The target is an N-acetyltransferase domain-containing protein: MSIQLATSNDLEWVNNHYESIGFVPSDLTRDTVAIITYNNEYAGVGRLVQIDENTIEMGGIFILPKFRGLQLAGELVSFLVQTAKKLQILNVYCLPFEELENFYKKYGYTEVDTTKEVVHPIILKKYNWCLENYDKHVLLFKL

The starting design is a 79-residue minibinder: NSNLSPAELIAIAYKLFQELKGETNNPARARRVRAKNKKRLRYYRRKYEAGEISEEKFRRRLRVIIRHSRYVIKEIRKE

Predicted structure:
Amino acid sequence: MSIQLATSNDLEWVNNHYESIGFVPSDLTRDTVAIITYNNEYAGVGRLVQIDENTIEMGGIFILPKFRGLQLAGELVSFLVQTAKKLQILNVYCLPFEELENFYKKYGYTEVDTTKEVVHPIILKKYNWCLENYDKHVLLFKL
Amino acid sequence: NSNLSPAELIAIAYKLFQELKGETNNPARARRVRAKNKKRLRYYRRKYEAGEISEEKFRRRLRVIIRHSRYVIKEIRKE
């Protein structure tokens, strides 16, 4: 098992999966993409999407079904959290489904109260979109 | 808002659900949001009454339902 930052050679695989699940494809000029491999196979992907110089969103966490149950999502989130810290980004958000609340809390995320703190408008717009378009409950988390 | 009881927050939410039933340029969006937020309210109310979530957590979930309902009402009124 290893985790590495994606290069242009990986991007076709990454974006084929993102597009297949309805996600906007990644652009390595703006996104930091991490790939987890298991037994020399692509096993999962996740990303940090740059919103502005001080704000990123962690998202696009996807583990291929055949590699689930191996705790690979946790390794991937841990790697992306450390990557965001190395980049010294002030505001790191994610928008998980509520059933993942305890999972993301393990990695330092806490729920944002939008009545008490200012949230980037692009993040707020996405949060409202998620609340409207998903049946599952979506949380607004920040590191 | 941090002073409002669960009962007061529920009352606010249902008032907003009635506003989402009103005449609008986007009735499909209004119906979708109303249905989802009513379902969320009932779910969290059941959890709270069963002792599975705290009052503080229940109030937080109600505030999210209220804020999202207000946001959509404002959005559909722009046209």
């Amino acid at each position: 098992m290893s985790i590495q930052l994606a290069t242009s050679n990986d991007l076709e695989w990454v974006n084929n999966h993102y597009e297949s699940i309805g996600f906007v494809p990644s652009d390595l000029t703006r996104d930091t993409v991490a790939i987890i491999t298991y037994n020399n196979e692509y096993a999962g992907v996740g990303r940090l999407v740059q919103i502005d110089e001080n704000t990123i969103e962690m998202g696009g966490i996807f583990i291929l079904p055949k590699f689930r149950g191996l705790q690979l999502a946790g390794e991937l989130v841990s790697f992306l959290v450390q990557t965001a810290k190395k980049l010294q980004i002030l505001n790191v958000y994610c928008l998980p489904f509520e059933e993942l609340e305890n999972f993301y809390k393990k990695y330092g995320y806490t729920e944002v109260d939008t009545t008490k703190e200012v949230v980037h408008p692009i993040i707020l717009k996405k949060y409202n979109w998620c609340l409207e378009n998903y049946d599952k409950h979506v949380l607004l988390f920040k590191l | 808002n941090s002073n409002l009881s669960p009962a007061e927050l529920i009352a606010i939410a249902y008032k907003l659900f009635q506003e989402l039933k009103g005449e609008t340029n986007n009735p499909a969006r209004a119906r979708r949001v109303r249905a989802k937020n009513k379902k969320r309210l009932r779910y969290y109310r059941r959890k709270y009454e069963a002792g599975e979530i705290s009052e503080e957590k229940f109030r937080r979930r109600l505030r999210v339902i209220i804020r999202h309902s207000r946001y959509v009402i404002k959005e559909i009124r722009k046209e």

The site centres on a target helix carrying Asn128, Leu131 and Glu132, followed by a loop with Tyr134, Asp135 and His137. Beside it, target Glu98, Glu101, Glu111 and Asp113 form an acidic patch. The binder meets this surface with its second and third helices.

Structures and effects on binding alike are computed estimates, presumably reasonable but not measured. Every replacement is in the binder and is made on the running best, initially the starting design.

## Variant 1: Arg29His

Binder Arg29, on helix 2, lies against target Glu132 and forms a salt bridge with it. Arg29His gives a large loss in predicted affinity. The binder can no longer be placed reliably on the target. Histidine is shorter and mostly neutral, so it probably cannot maintain the charge pair.

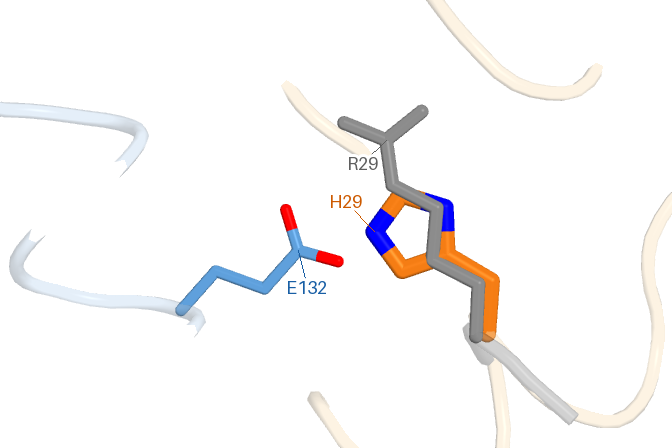
Arg29His beside target Glu132, with the old side chain gray, the new one orange and the target in blue. In every panel, a dashed line is a polar contact in that particular model; the description keeps to bonds found in a majority of the models.

## Variant 2: Tyr44Thr/Arg63Asn

Binder Tyr44, on helix 2, hydrogen-bonds to target Glu98 and rests against it and His137, while binder Arg63, on helix 3, pairs with target Asp113. In this model, Tyr44Thr/Arg63Asn appears to leave the binder worse at binding the target.

Neither new residue holds a steady contact, probably for lack of reach. Binder Lys36, Arg60 and Arg67 pick up target Tyr134, Glu111 and Thr115, respectively, without making up the difference.

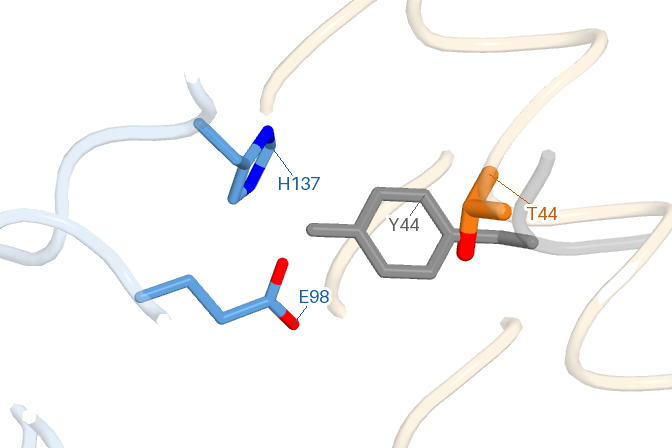
Tyr44Thr with target Glu98 and His137.

## Variant 3: Lys36Asp/Val72Thr

Binder Lys36, on helix 2, hydrogen-bonds to the backbone of target Glu132 and pairs with target Asp135. Binder Val72, on helix 3, only grazes Glu132. Introducing Lys36Asp/Val72Thr is predicted to lower binding sharply. No dependable complex emerges. Repulsion between the new aspartate and the target's acids is plausible, though the threonine may contribute.

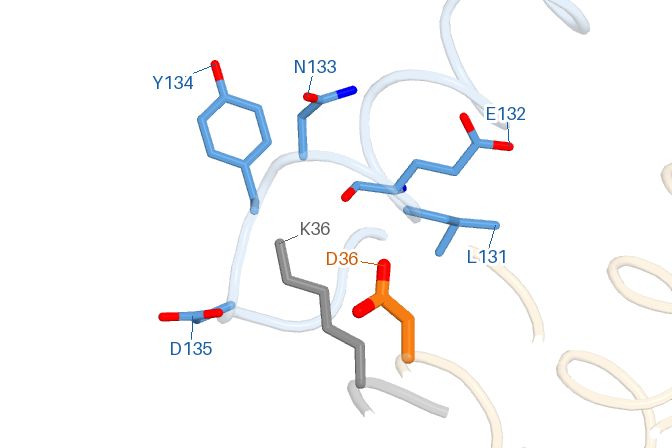
Lys36Asp beside the target stretch from Leu131 to Asp135.

## Variant 4: Arg60Tyr

Binder Arg60, on helix 3, makes only glancing contact with target Glu111 and Asp113. The binder with Arg60Tyr is expected to bind far less avidly than the running best. Its placement becomes uncertain, which such light contacts hardly explain. Perhaps the arginine attracts the acidic patch at a distance, or the ring fits poorly.

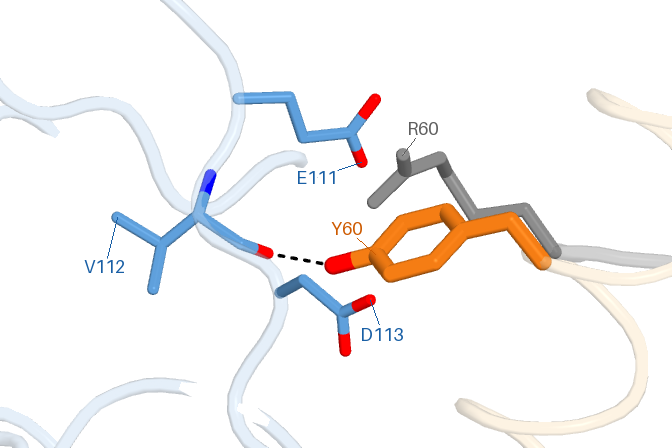
Arg60Tyr with target Glu111, Val112 and Asp113.

## Variant 5: Lys36Asn/Arg61Lys

Binder Lys36 holds target Asp135 and the Glu132 backbone, and binder Arg61, on helix 3, forms salt bridges with target Glu98, Glu101 and Glu111. The model's output for Lys36Asn/Arg61Lys is severely impaired binding. There is no trustworthy interface to inspect. Asparagine removes a charge, and lysine lacks arginine's broad hydrogen-bonding head; either could matter.

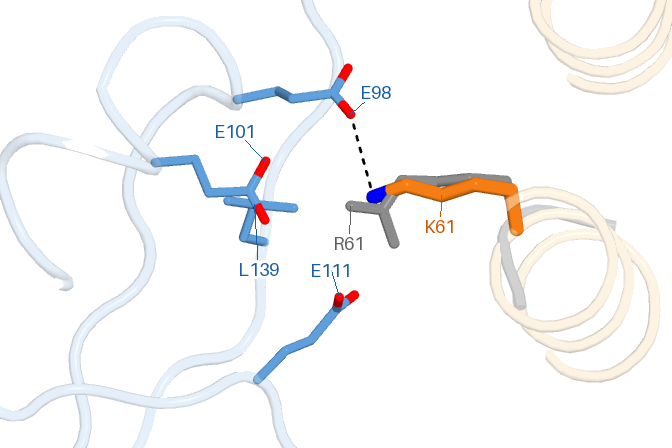
Arg61Lys among target Glu98, Glu101, Glu111 and Leu139.

## Variant 6: Lys36Gly/Val64Lys

Here binder Lys36, the partner of target Asp135, changes along with binder Val64, which sits on helix 3 against target Leu131. Lys36Gly/Val64Lys brings a large drop in predicted affinity. The model finds no convincing arrangement. Glycine removes the side chain and may loosen helix 2, while lysine at 64 would put a charge into a hydrophobic contact.

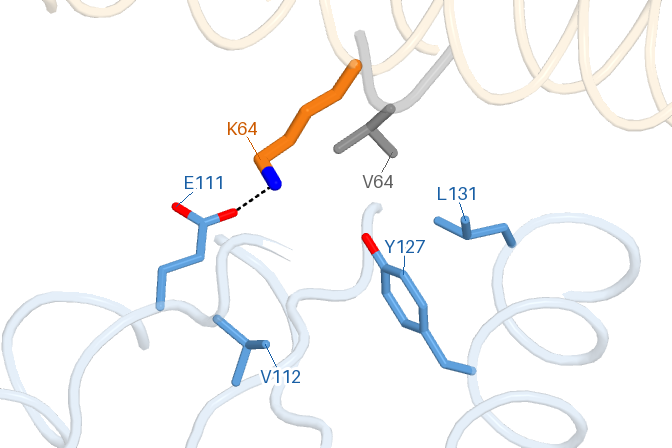
Val64Lys with target Glu111, Val112, Tyr127 and Leu131.

## Variant 7: Arg61Lys/Tyr71Leu

Binder Arg61 reaches target Glu98, Glu101 and Glu111, and binder Tyr71, further along helix 3, leans on target Asn128. As modelled, Arg61Lys/Tyr71Leu appears to make a poorer binder.

Lys61 keeps the bridges to Glu98 and Glu111 but misses Glu101. Leu71 still touches Asn128, and binder Arg60 gains a bridge to Glu111. The cost may lie in the reduced charge network or the lost ring. Since Lys61 permits a defined complex here, Lys36Asn probably contributes to the heavier loss in variant 5.

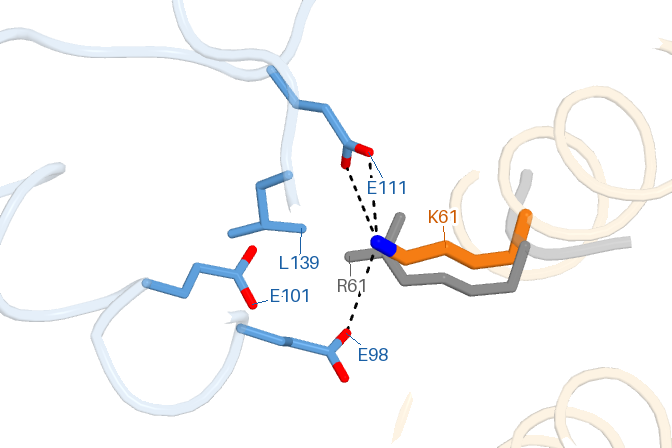
Arg61Lys shown against target Glu98, Glu101, Glu111 and Leu139.

## Variant 8: Arg61His/His68Thr

Binder Arg61 engages the target's glutamate cluster. Binder His68, also on helix 3, hydrogen-bonds to the backbone of target Asn128 and nestles against that residue, Leu131 and Glu132. Introducing Arg61His/His68Thr is predicted to weaken binding greatly. No reliable docking remains. Histidine probably serves the glutamates poorly, and threonine may be too small to cover the target helix.

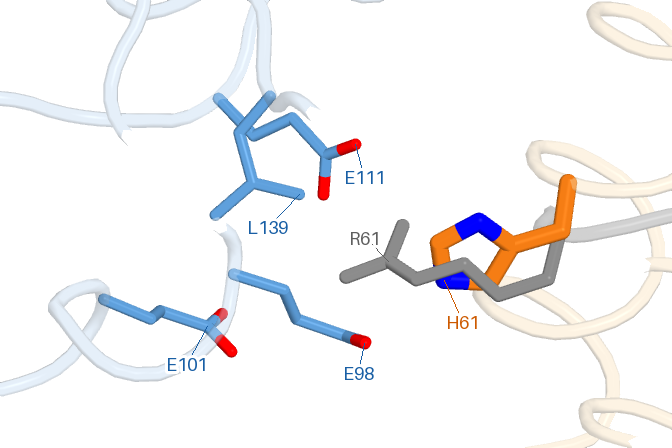
Arg61His with target Glu98, Glu101, Glu111 and Leu139.

## Variant 9: Lys36Ile/Val64Leu

Binder Lys36 ties into target Glu132 and Asp135, and binder Val64 covers target Leu131. The binder with Lys36Ile/Val64Leu should, by prediction, bind less avidly than the running best.

Ile36 merely brushes the target, and Leu64 meets target His137 instead of Leu131. Binder Tyr44 loses target Glu98 and binder Arg63 loses target Asp113, although binder Lys57 gains a bridge to Glu98. Such scattered changes suggest that the whole binder shifts a little.

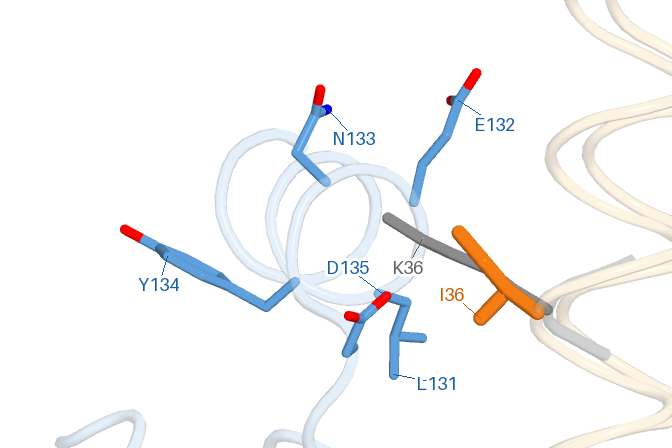
Lys36Ile beside target residues Leu131 through Asp135.

## Variant 10: Arg29Asn/Lys57His

Binder Arg29 pairs with target Glu132, and binder Lys57, early in helix 3, with target Glu101. For Arg29Asn/Lys57His, the model returns badly impaired binding. The complex is too uncertain to read. Both replacements shorten a side chain and largely remove its charge, so both salt bridges probably suffer.

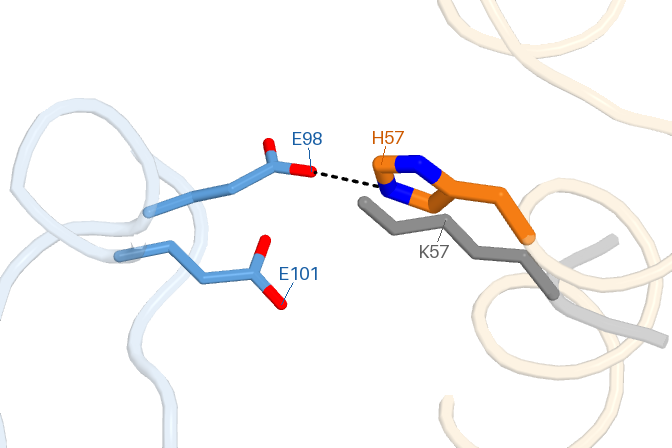
Lys57His with target Glu98 and Glu101.

## Variant 11: Arg29Lys/Arg40His

Binder Arg29 lies on target Glu132. Binder Arg40, also on helix 2, rests on target Leu131 and hydrogen-bonds to the target at His137 and the backbones of Leu131 and Tyr134. Arg29Lys/Arg40His produces a large predicted affinity loss. No binding mode is well supported. Histidine is unlikely to span Arg40's network, but lysine at 29 cannot be cleared just because it keeps the charge.

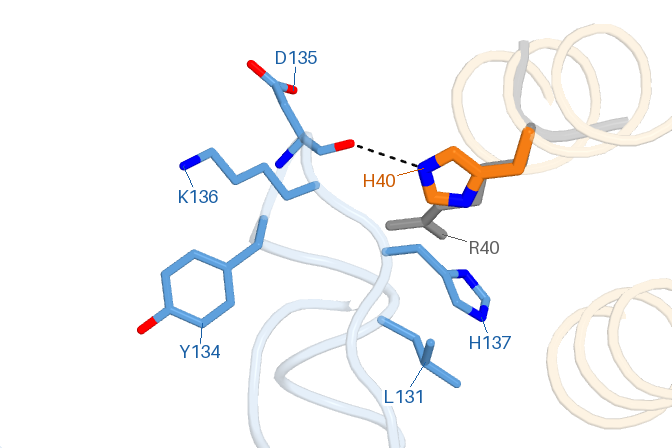
Arg40His with target Leu131 and the loop from Tyr134 to His137.

## Variant 12: Lys57Ile/Arg60Met

Binder Lys57 bridges to target Glu101, while binder Arg60 skims target Glu111 and Asp113. Introducing Lys57Ile/Arg60Met is expected to lower binding steeply. The binder finds no assured position, plausibly because two hydrophobic side chains now face carboxylates. The starting design is still the running best.

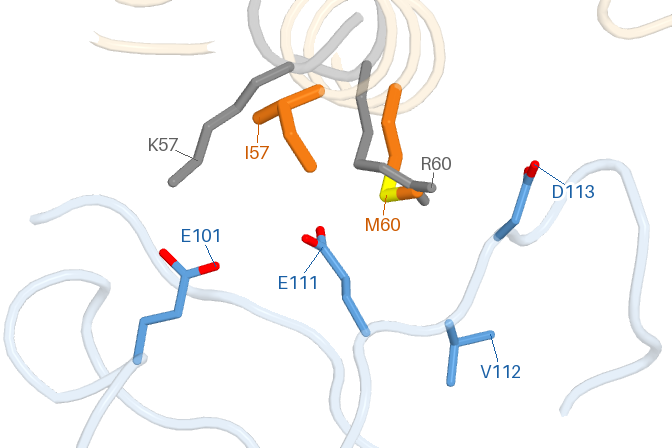
Lys57Ile and Arg60Met with target Glu101, Glu111, Val112 and Asp113.

## Variant 13: Glu23Ile/Lys78Glu

Binder Glu23 lies in the loop after helix 1 and binder Lys78 at the end of helix 3, neither in steady contact with the target. The binder with Glu23Ile/Lys78Glu is predicted to bind far more avidly than the running best, and both replacements are carried forward.

The new residues also stay off the target, but binder Arg60 gains a salt bridge to target Glu111 and binder Arg67 settles against target Thr115. These contacts also appear in variant 2, so they scarcely explain the gain. An effect on the binder's own fold is possible.

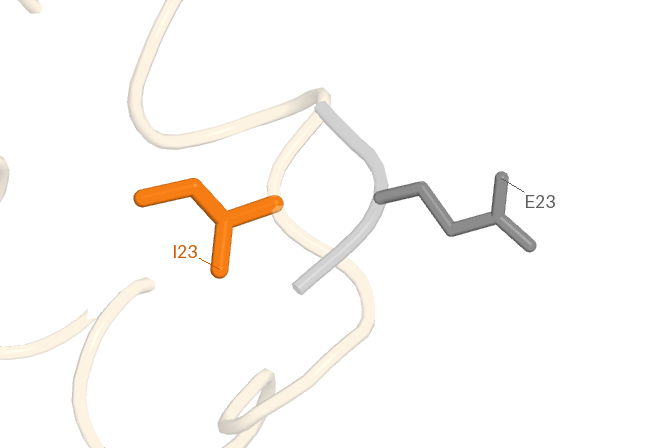
Glu23Ile, with the old binder laid onto the new pose and no target residue near enough to draw.

## Variant 14: Val64Phe

Binder Val64 still sits against target Leu131. The computed result for Val64Phe is strongly impaired binding. No credible complex forms. Phenylalanine is also hydrophobic, so its bulk is the likely problem: the ring may hold the two surfaces apart.

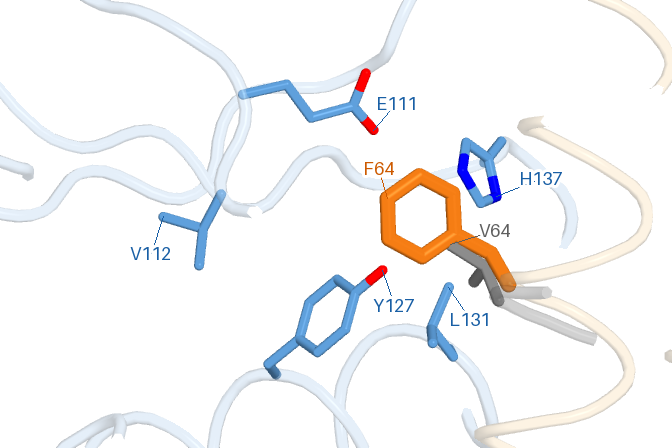
Val64Phe among target Glu111, Val112, Tyr127, Leu131 and His137.

## Variant 15: Tyr14Lys/Leu20Phe

Binder Tyr14 and Leu20 belong to helix 1 and have no lasting target contact. Tyr14Lys/Leu20Phe yields a gain in predicted affinity, and both replacements join the running best. Neither new residue engages the target, so the contacts offer no explanation. Added positive charge or better packing within the binder might help.

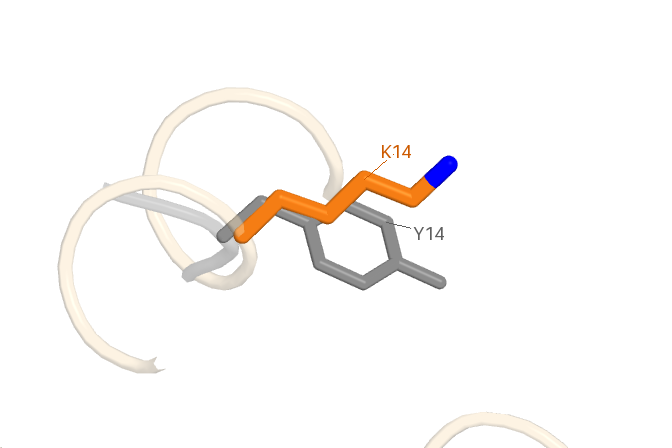
Tyr14Lys, with no target residue close enough to show.

## Variant 16: Phe58Tyr

Binder Phe58, on helix 3, makes no steady contact with the target. In this model, Phe58Tyr appears to leave binding no better or worse, and it is not kept. The tyrosine likewise finds no target partner, and its extra hydroxyl seems to be tolerated.

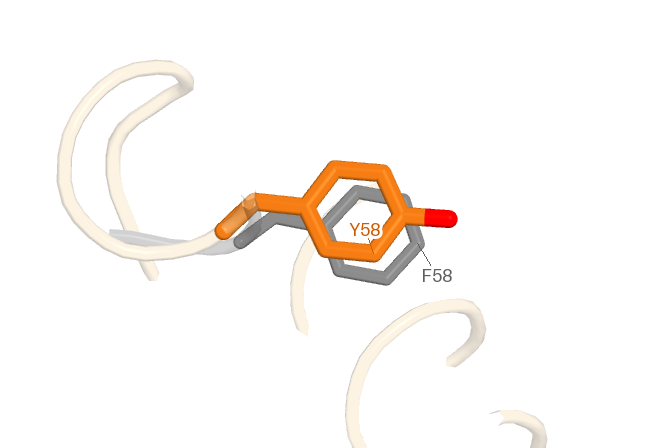
Phe58Tyr, with no target residue within drawing range.

## Variant 17: Arg67Ser

In the running best, binder Arg67 on helix 3 lies against target Thr115. Introducing Arg67Ser is predicted to raise binding, and the replacement is carried forward. Serine only grazes target Thr114 and Thr115, so no stronger contact accounts for this. The arginine has no salt bridge to the target, and confining its long side chain may cost more than it returns.

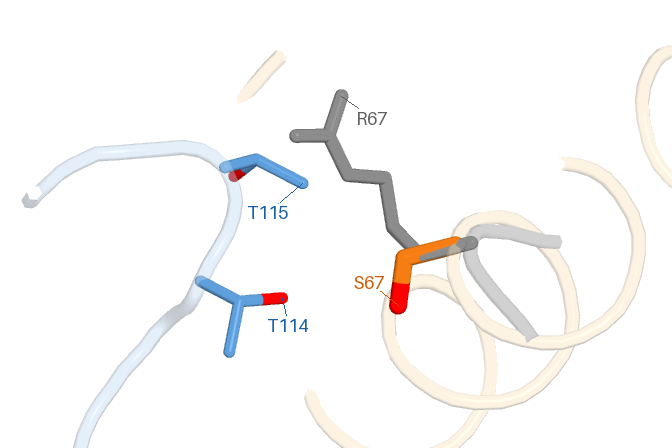
Arg67Ser beside target Thr114 and Thr115.

## Variant 18: Ser2Glu/Val64Ile

Binder Ser2, in the N-terminal loop, lightly touches target Lys116, and binder Val64 contacts target Leu131. The binder with Ser2Glu/Val64Ile is expected to bind about as avidly as the running best, which stays unchanged. Glu2 rests on Lys116 without a salt bridge. Ile64 preserves the Leu131 contact, perhaps because it shares valine's beta-branched shape.

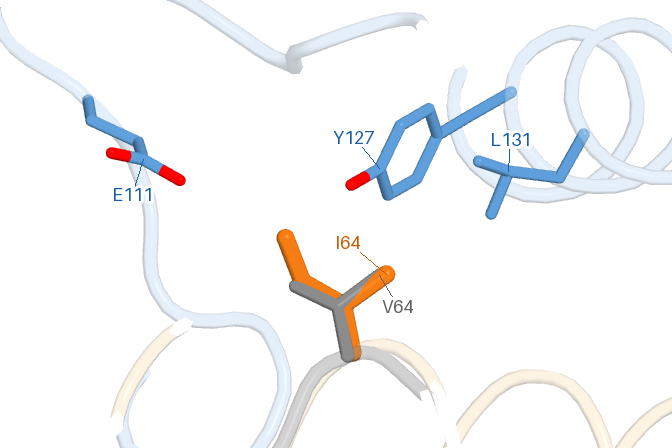
Val64Ile with target Glu111, Tyr127 and Leu131.

## Variant 19: Val33Tyr/Tyr71Asn

Binder Val33, on helix 2, abuts target Glu132, and binder Tyr71 now covers target Leu124 and Asn128. The model reports greatly impaired binding for Val33Tyr/Tyr71Asn, so neither replacement is kept. The binder's placement is unresolved. Tyrosine at 33 may crowd Glu132, while asparagine at 71 would give up a broad packing surface.

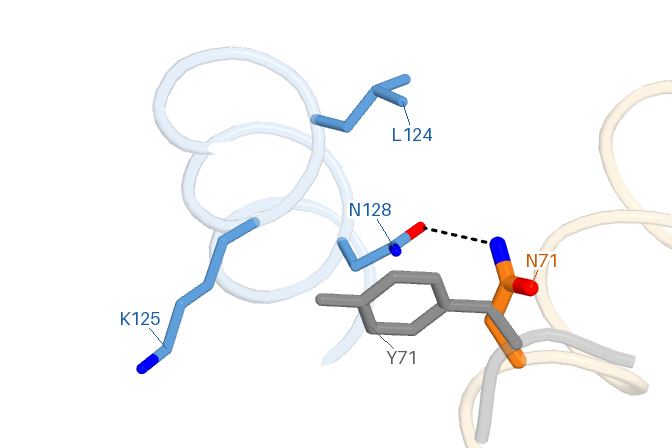
Tyr71Asn with target Leu124, Lys125 and Asn128.

## What the target asks of a binder

The best design overall is variant 17, which carries Tyr14Lys/Leu20Phe/Glu23Ile/Arg67Ser/Lys78Glu: NSNLSPAELIAIAKKLFQEFKGITNNPARARRVRAKNKKRLRYYRRKYEAGEISEEKFRRRLRVIISHSRYVIKEIREE

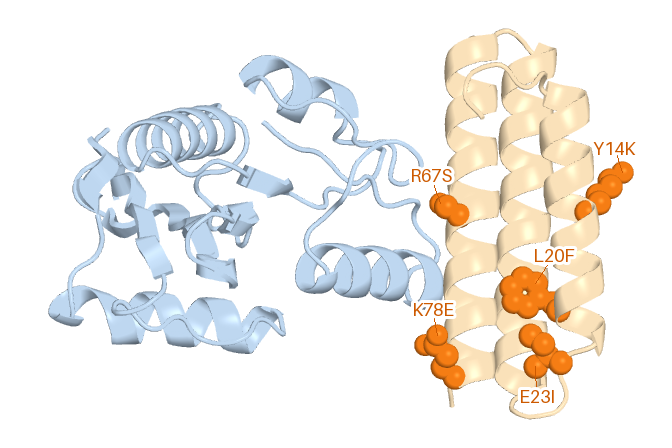
The final complex, with the target pale blue, the binder pale orange and the side chains that differ from the start as orange spheres.

This design has a confidently modelled interface and is predicted to bind far better than the start. Four of its five replacements make no steady target contact, and they arrive in pairs, so none earns individual credit.

The predictions favor long, positive side chains opposite the target's acids. On helix 2, binder Arg29 and Arg32 pair with target Glu132, binder Lys36 pairs with target Asp135, and binder Arg40 holds the target backbone at Leu131 and Tyr134. On helix 3, binder Lys57, Arg60, Arg61 and Arg63 cover the patch formed by target Glu98, Glu101, Glu111 and Asp113.

Among these charges, the predictions favor valine, or perhaps isoleucine, at binder position 64 against target Leu131. They also support keeping compact Val33 and the binder's rings: Tyr44 on target Glu98 and His137, His68 on target Asn128, Leu131 and Glu132, and Tyr71 on target Leu124 and Asn128. The evidence for those four positions comes only from paired replacements.

The changes to avoid appear to be neutralizing or reversing the charges that face acids, shrinking those rings, and putting bulk or charge at position 64. Positive charge is not favored everywhere: at binder position 67, opposite the target's threonines, serine is predicted to serve better than arginine.